# Swapping residues in a minibinder for a Cellulomonas PLAT domain-containing protein

The target is a PLAT domain-containing protein from Cellulomonas.

Target sequence: MTLVVVLVAATSVGCSAHGPTEGSLAVGGGSEFTLCITPHVGEDRALGATYATNEGSSDITITSVELVDATGVEVGDAFAVLDDGSDDGYSVGAPVPPDPEDDAYSVPAWERRVDAEGAVIAPGETWQVIQVVKVTSAADAGFEALRIEYTEDRSTRVAQNTTRMEVEGRGAQCE

Starting binder sequence: RYSRKNNSRGGRMLRKFFENEFDVDGMDEDEIDEAFDDAMEEVFDENGIDDDELDENVPKIMYLLQRLAR

All structures and binding effects described here are computed predictions, not laboratory measurements.

## p.Met13Ala

Met13, in the binder's first helix, rests against the target's loop residues Asp87, Asp88 and Gly89. What happens when it shrinks to alanine?

Predicted affinity falls sharply, and the mutant has no reliable binding pose. The starting design, which remains the parent, probably depends on methionine's bulk against this loop.

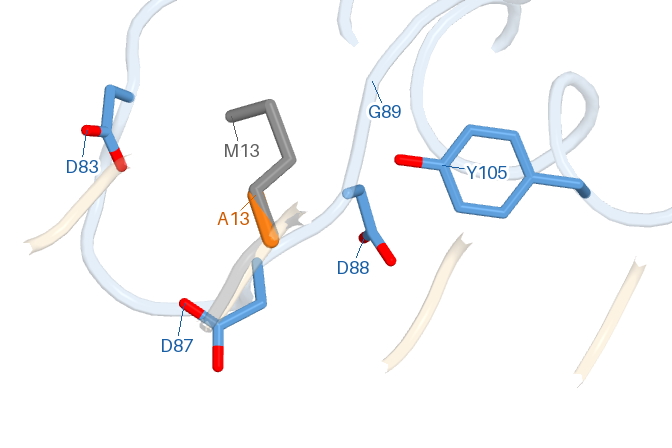
The p.Met13Ala mutant is overlaid on the parent's pose near target Asp87, Asp88 and Gly89, with the old side chain gray, the new one orange and target residues blue. These views use one predicted model apiece and draw its polar contacts as dashes; the text counts only contacts that most of the models share.

## p.Arg67Lys

In the binder's third helix, Arg67 hydrogen-bonds to the backbone of target Cys36 and forms a salt bridge with Glu168. Can lysine stand in?

Predicted affinity falls, and the swap is dropped. The mutant's position on the target is uncertain. Lysine keeps the charge, so arginine's reach or broader hydrogen bonding may matter in this parent.

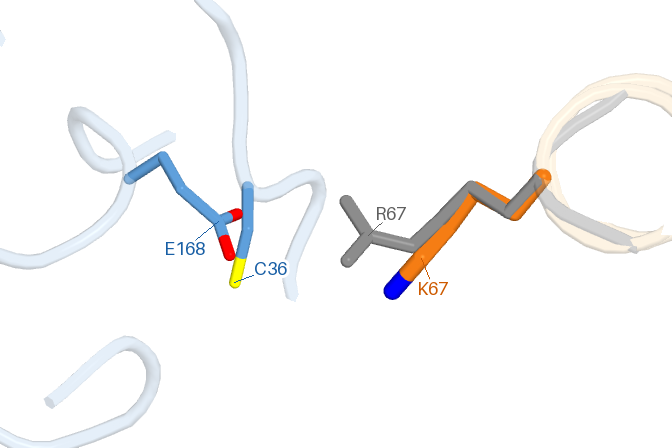
The p.Arg67Lys mutant is overlaid on the parent's pose beside target Cys36 and Glu168.

## p.Met13Leu + p.Leu64Tyr + p.Arg67Pro

The binder's Met13 lies on the target's Asp87 loop, Leu64 contacts target Phe33, and Arg67 holds Cys36 and Glu168. How do leucine, tyrosine and proline fare?

A steep fall in predicted affinity leaves the parent in place. No trustworthy pose emerges. Proline removes the charge and tends to disrupt helices, but any of these swaps could contribute.

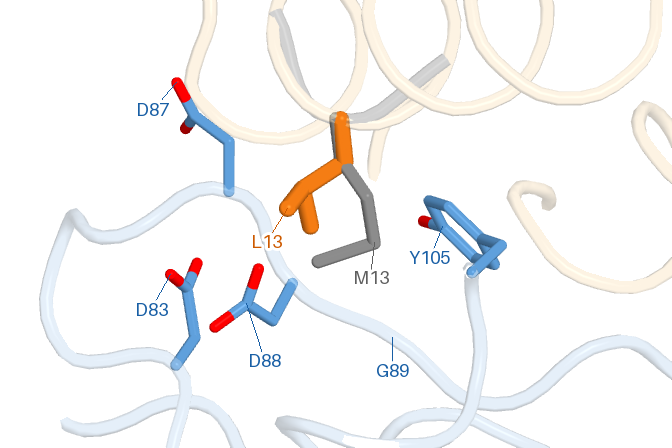
The p.Met13Leu swap is overlaid on the parent's pose near target Asp87, Asp88 and Gly89.

## p.Asn20Ser + p.Glu56Ser + p.Lys60Glu

The binder's Asn20 leans on target Tyr105. In the third helix, Glu56 grazes the target's Gly28 to Gly30, while Lys60 hydrogen-bonds to Ser31 and touches Phe33. What do two serines and a charge reversal bring?

Predicted affinity rises greatly, and this mutant becomes the parent. Ser20 stays on Tyr105, and Ser56 makes only glancing contact. Glu60 lies against target Phe33, Leu35 and Thr163, hydrogen-bonding to the threonine. The binder's Ile49 and Asn57 also reach Phe33 as Tyr63 leaves it, and Glu53 bonds to Ser31. A better fit along the target's strands seems likely, though no single swap can be credited.

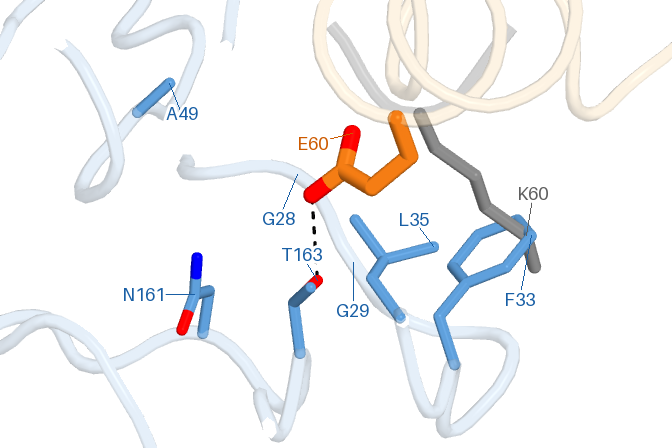
The p.Lys60Glu swap is shown with target Phe33, Leu35 and Thr163.

## p.Ser56Ile

The binder's Ser56 only skims target Gly28, Gly29 and Tyr51. What does a larger, hydrophobic side chain do here?

Predicted affinity falls, so serine stays. Ile56 merely brushes Gly28, and the binder's Arg70 loses a hydrogen bond to target Thr38. The glycine loop seems to offer isoleucine little to bury itself against.

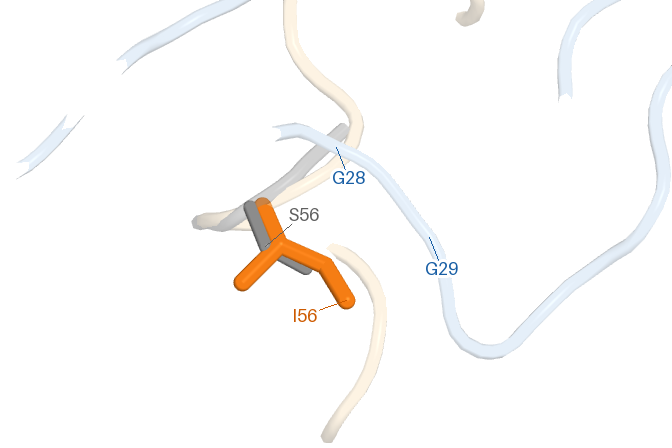
The p.Ser56Ile swap is shown beside target Gly28 and Gly29.

## p.Glu21Arg

Glu21, in the binder's first helix, has no lasting contact with the target. Does reversing its charge matter?

With arginine, predicted affinity rises, and the swap is carried forward. Arg21 hydrogen-bonds to target Ser91 and forms a salt bridge with Asp103. The binder's Met62 gains contact with Val92, although Arg70 lets go of Thr38. A long, positive side chain plausibly suits this acidic neighborhood.

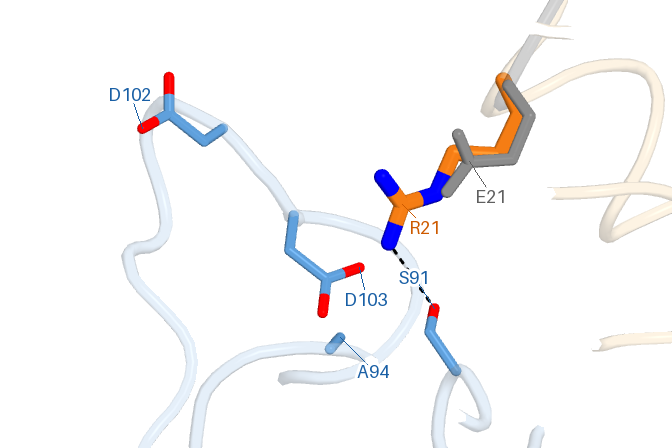
The p.Glu21Arg swap is shown with target Ser91, Asp102 and Asp103.

## p.Arg67Ile

In the current parent, Arg67 makes only faint contact with target Cys36. What follows from putting isoleucine there?

Predicted affinity holds about level, and the parent is retained. Ile67 makes no persistent contact, while the binder's Arg70 regains its bond to target Thr38. Arg67 apparently contributes little in this pose.

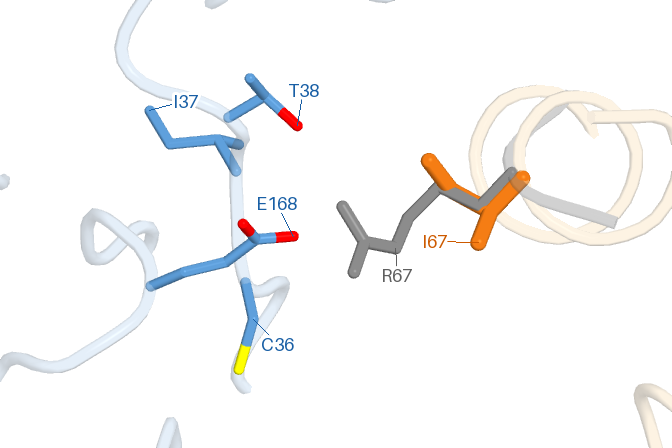
The p.Arg67Ile swap is shown near target Cys36, Thr38 and Glu168.

## p.Arg9Leu + p.Glu60Asp

Arg9, in the binder's first helix, forms a salt bridge with target Asp83. Glu60 touches target Phe33 and Leu35 and bonds to Thr163. How does the binder respond to leucine and a shorter acid?

Predicted affinity falls a long way, and neither swap is kept. Leu9 touches Asp83 but cannot pair with its charge. Asp60 keeps Phe33 and Thr163 but misses Leu35, and the binder's Met62 leaves Val92. This mutant alone cannot show which loss matters.

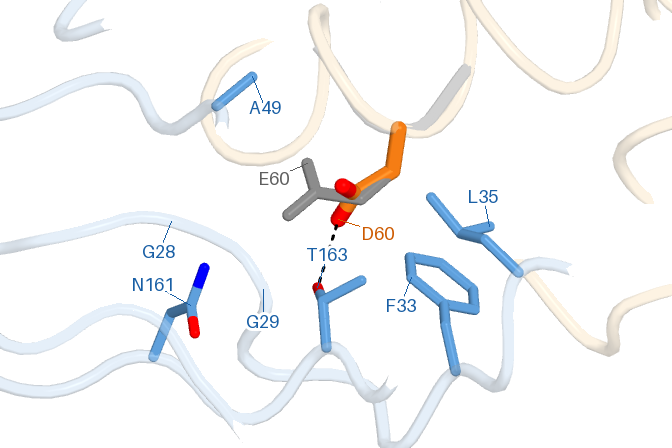
The p.Glu60Asp swap is shown with target Phe33, Leu35 and Thr163.

## p.Met13Ala + p.Arg21Asn

The binder's Met13 now contacts target Tyr51, Asp87 and Gly89, while Arg21 engages Ser91 and Asp103. What if both are shortened?

The result is a large fall in predicted affinity, so the parent stands. Ala13 has no stable contact, and Asn21 just grazes target Tyr105. The binder's Arg67 and Arg70 gain contacts around target Cys36, Thr38 and Glu168, but these apparently cannot offset the first helix's losses.

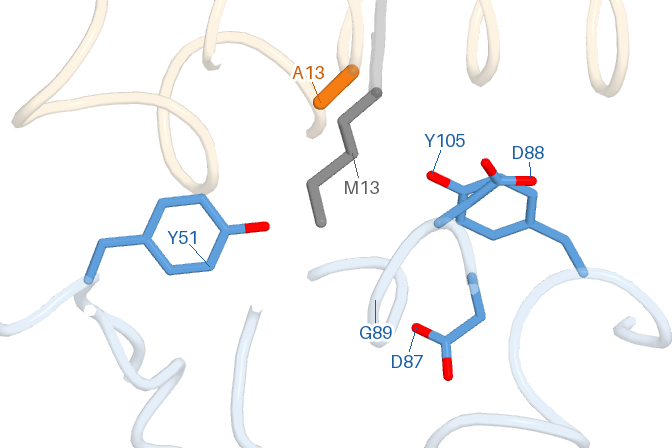
The p.Met13Ala swap is shown with target Tyr51, Asp87 and Gly89.

## p.Met62Ala

From the binder's third helix, Met62 nestles against target Ser91, Val92 and Tyr105. Is alanine enough?

Predicted affinity falls, and methionine is retained. Ala62 no longer holds the target, and the binder's Met13 and Pro59 lose Tyr51 and Ala49, respectively, despite new contacts from Ser56 and Asn57. Methionine probably fills a space that a methyl group cannot.

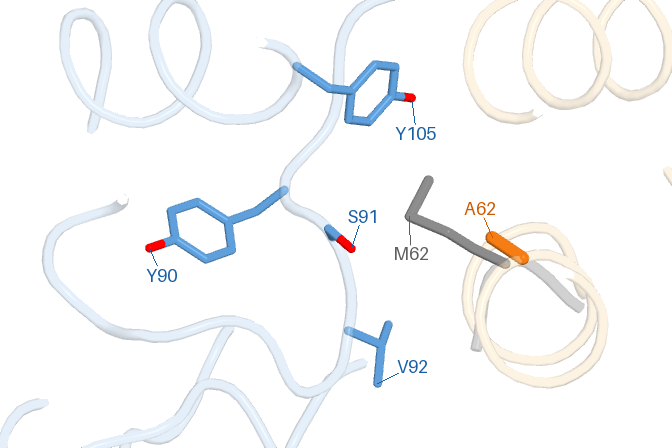
The p.Met62Ala swap is shown with target Ser91, Val92 and Tyr105.

## p.Asn57His

The binder's Asn57 hydrogen-bonds to the backbone of target Gly29 and touches Phe33. How does histidine compare?

Predicted affinity is essentially unchanged, and asparagine stays. His57 keeps Phe33 but not the Gly29 bond. The binder's Asn47 also reaches Phe33, and Tyr63 moves its backbone bond from target Cys36 to Thr38. These changes may roughly cancel.

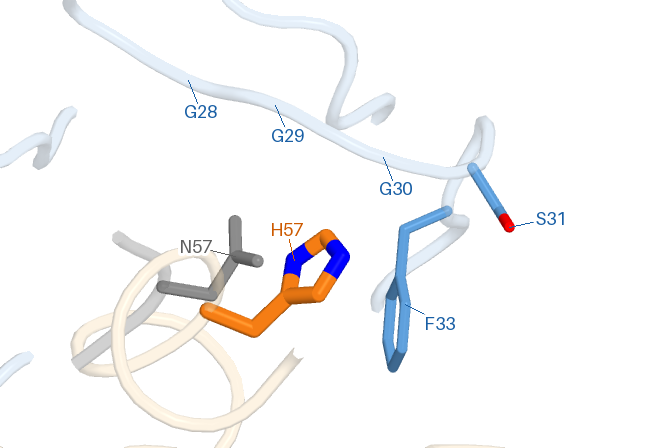
The p.Asn57His swap is shown with target Gly29 and Phe33.

## p.Glu60Asp

The binder's Glu60 still spans target Phe33, Leu35 and Thr163. What does shortening it do on its own?

There is little change in predicted affinity, and the parent stays. Asp60 keeps Phe33 and the Thr163 hydrogen bond but loses Leu35, while the binder's Arg21 loses its bond to Ser91. Either acid seems adequate, which points to p.Arg9Leu as the likely problem in the earlier pair.

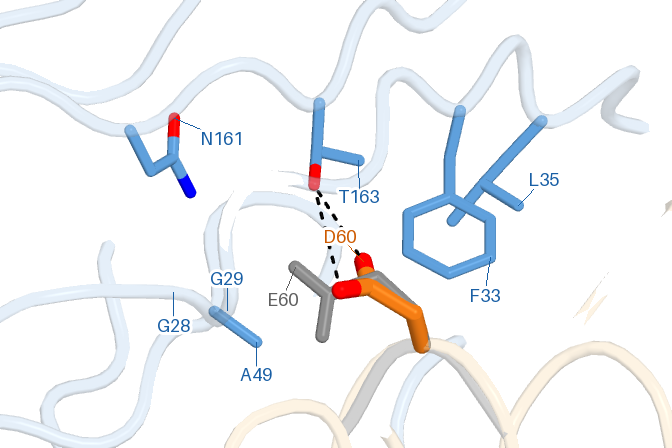
The p.Glu60Asp swap is shown with target Phe33, Leu35 and Thr163.

## p.Lys16Gln + p.Asn57Ala

Lys16, in the binder's first helix, bonds to the backbone of target Ser86, touches Asp87 and Tyr105, and forms a salt bridge with Asp88. Asn57 holds target Gly29 and Phe33. Can glutamine and alanine take over?

Predicted affinity falls steeply, and the mutant is discarded. It cannot be placed reliably on the target. Losing a positive charge beside the acidic loop is a plausible cause, but the alanine may share responsibility.

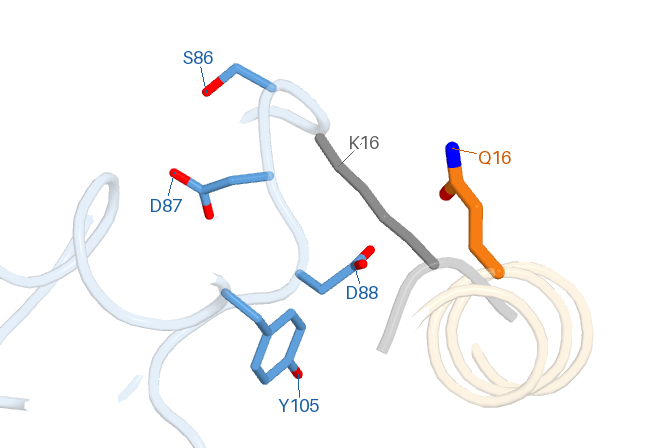
The p.Lys16Gln mutant is overlaid on the parent's pose near target Ser86, Asp87, Asp88 and Tyr105.

## p.Arg9Tyr + p.Arg21Lys + p.Ile49Glu

The binder's Arg9 pairs with target Asp83, Arg21 engages Ser91 and Asp103, and Ile49, in a binder loop, rests on Phe33. What is the combined effect of replacing them?

Predicted affinity falls markedly, and none of the swaps survives. Tyr9 touches target Tyr51, Asp83 and Thr126 without a salt bridge. Lys21 keeps Asp103 and bonds to the Asp102 backbone, Glu49 leaves Phe33, and the binder's Met62 loses Val92. Lost charge pairing and lost hydrophobic contact could both contribute.

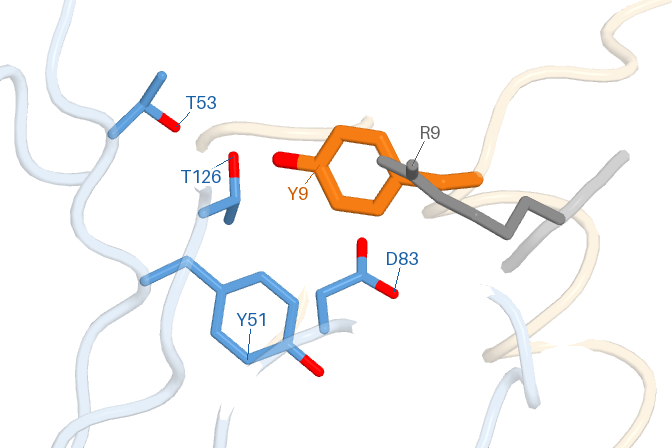
The p.Arg9Tyr swap is shown with target Tyr51, Asp83 and Thr126.

## p.Met13Ala + p.Leu64Phe

The binder's Met13 contacts target Tyr51, Asp87 and Gly89, and Leu64 lies on Phe33 and Leu35. What comes of shrinking one and enlarging the other?

Predicted affinity rises, making this mutant the parent. Ala13 touches only Asp87. Phe64 keeps Phe33 and Leu35, while the binder's Glu60 loses Leu35. An aromatic ring may cover this hydrophobic patch better, but neither swap is tested alone in this parent. The contacts do not explain why Ala13 is tolerated here when earlier mutants carrying it fare poorly.

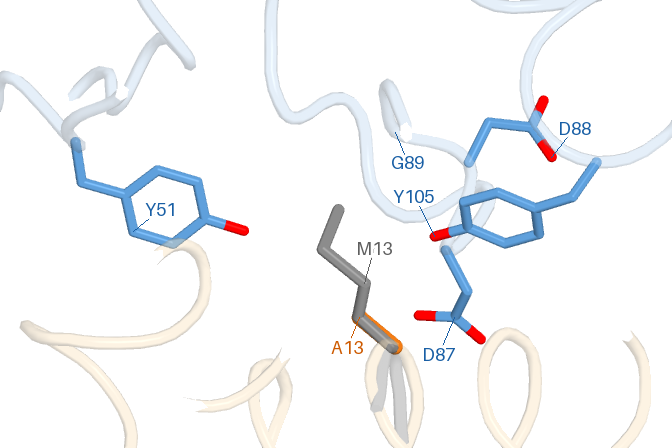
The p.Met13Ala swap is shown with target Tyr51, Asp87 and Gly89.

## p.Ser3Asp + p.Asn6Asp + p.Arg70Gln

Near the binder's start, loop residues Ser3 and Asn6 have no regular target contact. At its far end, Arg70 brushes target Thr38. Do swaps at these outlying positions register?

A large fall in predicted affinity rules them out, and the pose becomes uncertain. The parent's contacts do not account for this. Each swap makes the binder more negative, which may be unfavorable against an acidic target.

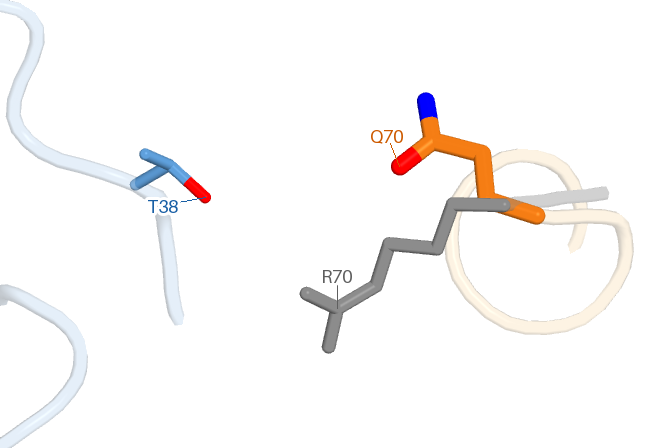
The p.Arg70Gln mutant is overlaid on the parent's pose beside target Thr38.

## p.Arg67Lys

In this parent, Arg67 again bonds to the backbone of target Cys36 and pairs with Glu168. How does lysine fare in this setting?

Predicted affinity barely moves, so arginine stays. Lys67 reproduces both interactions. Since the same swap sets back the starting design, the remodelled interface may depend less on this side chain.

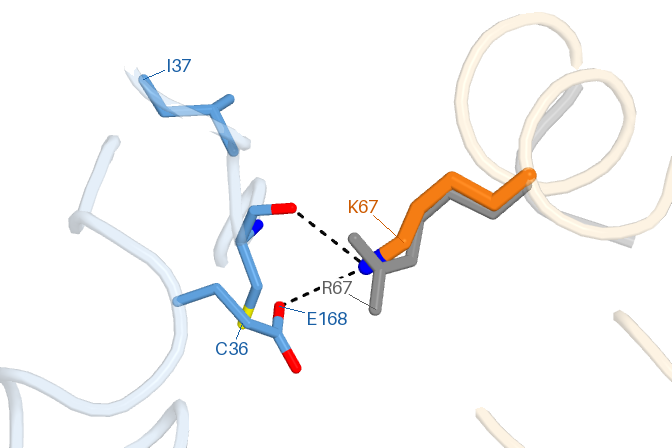
The p.Arg67Lys swap is shown with target Cys36 and Glu168.

## What the predictions favor

The best design carries p.Met13Ala + p.Asn20Ser + p.Glu21Arg + p.Glu56Ser + p.Lys60Glu + p.Leu64Phe. Its predicted affinity is far above that of the starting design, and its interface is modelled with confidence.

Final binder sequence: RYSRKNNSRGGRALRKFFESRFDVDGMDEDEIDEAFDDAMEEVFDENGIDDDELDSNVPEIMYFLQRLAR

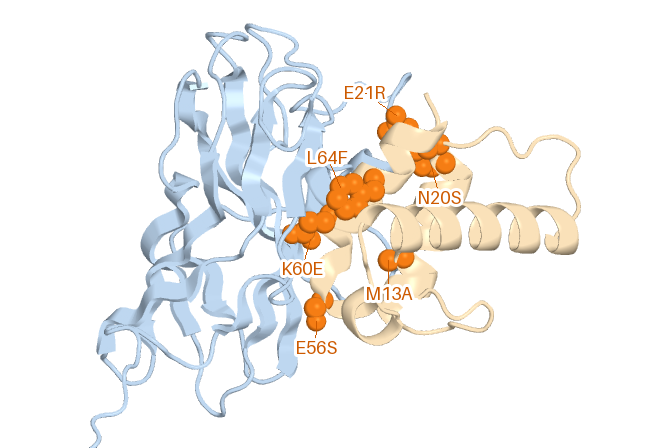
The whole final complex shows the target in pale blue, the binder in pale orange and side chains that differ from the start as orange spheres.

On the binder's first helix, the predictions favor long, positive side chains: Arg9 for target Asp83, Lys16 for Asp88, and Arg21, which bonds to Ser91 in the final design. The evidence for Arg21 is direct, whereas that for Arg9 and Lys16 comes from combined swaps.

On the third helix, they favor substantial hydrophobic or aromatic side chains: Met62 against target Ser91 and Tyr105, and Phe64 against Phe33 and Leu35. Binder Phe17, Val58, Pro59 and Tyr63 also carry the modelled interface, though they are never varied. Position 60 accepts either acid for bonding to target Thr163, and position 57 accepts asparagine or histidine beside Phe33.

The predictions discourage isoleucine at binder position 56, alanine at 62, removing the first helix's positive charges and, more tentatively, making the binder's ends more negative. Positions 13 and 67 depend on their surroundings, so a swap there needs judging afresh in each parent.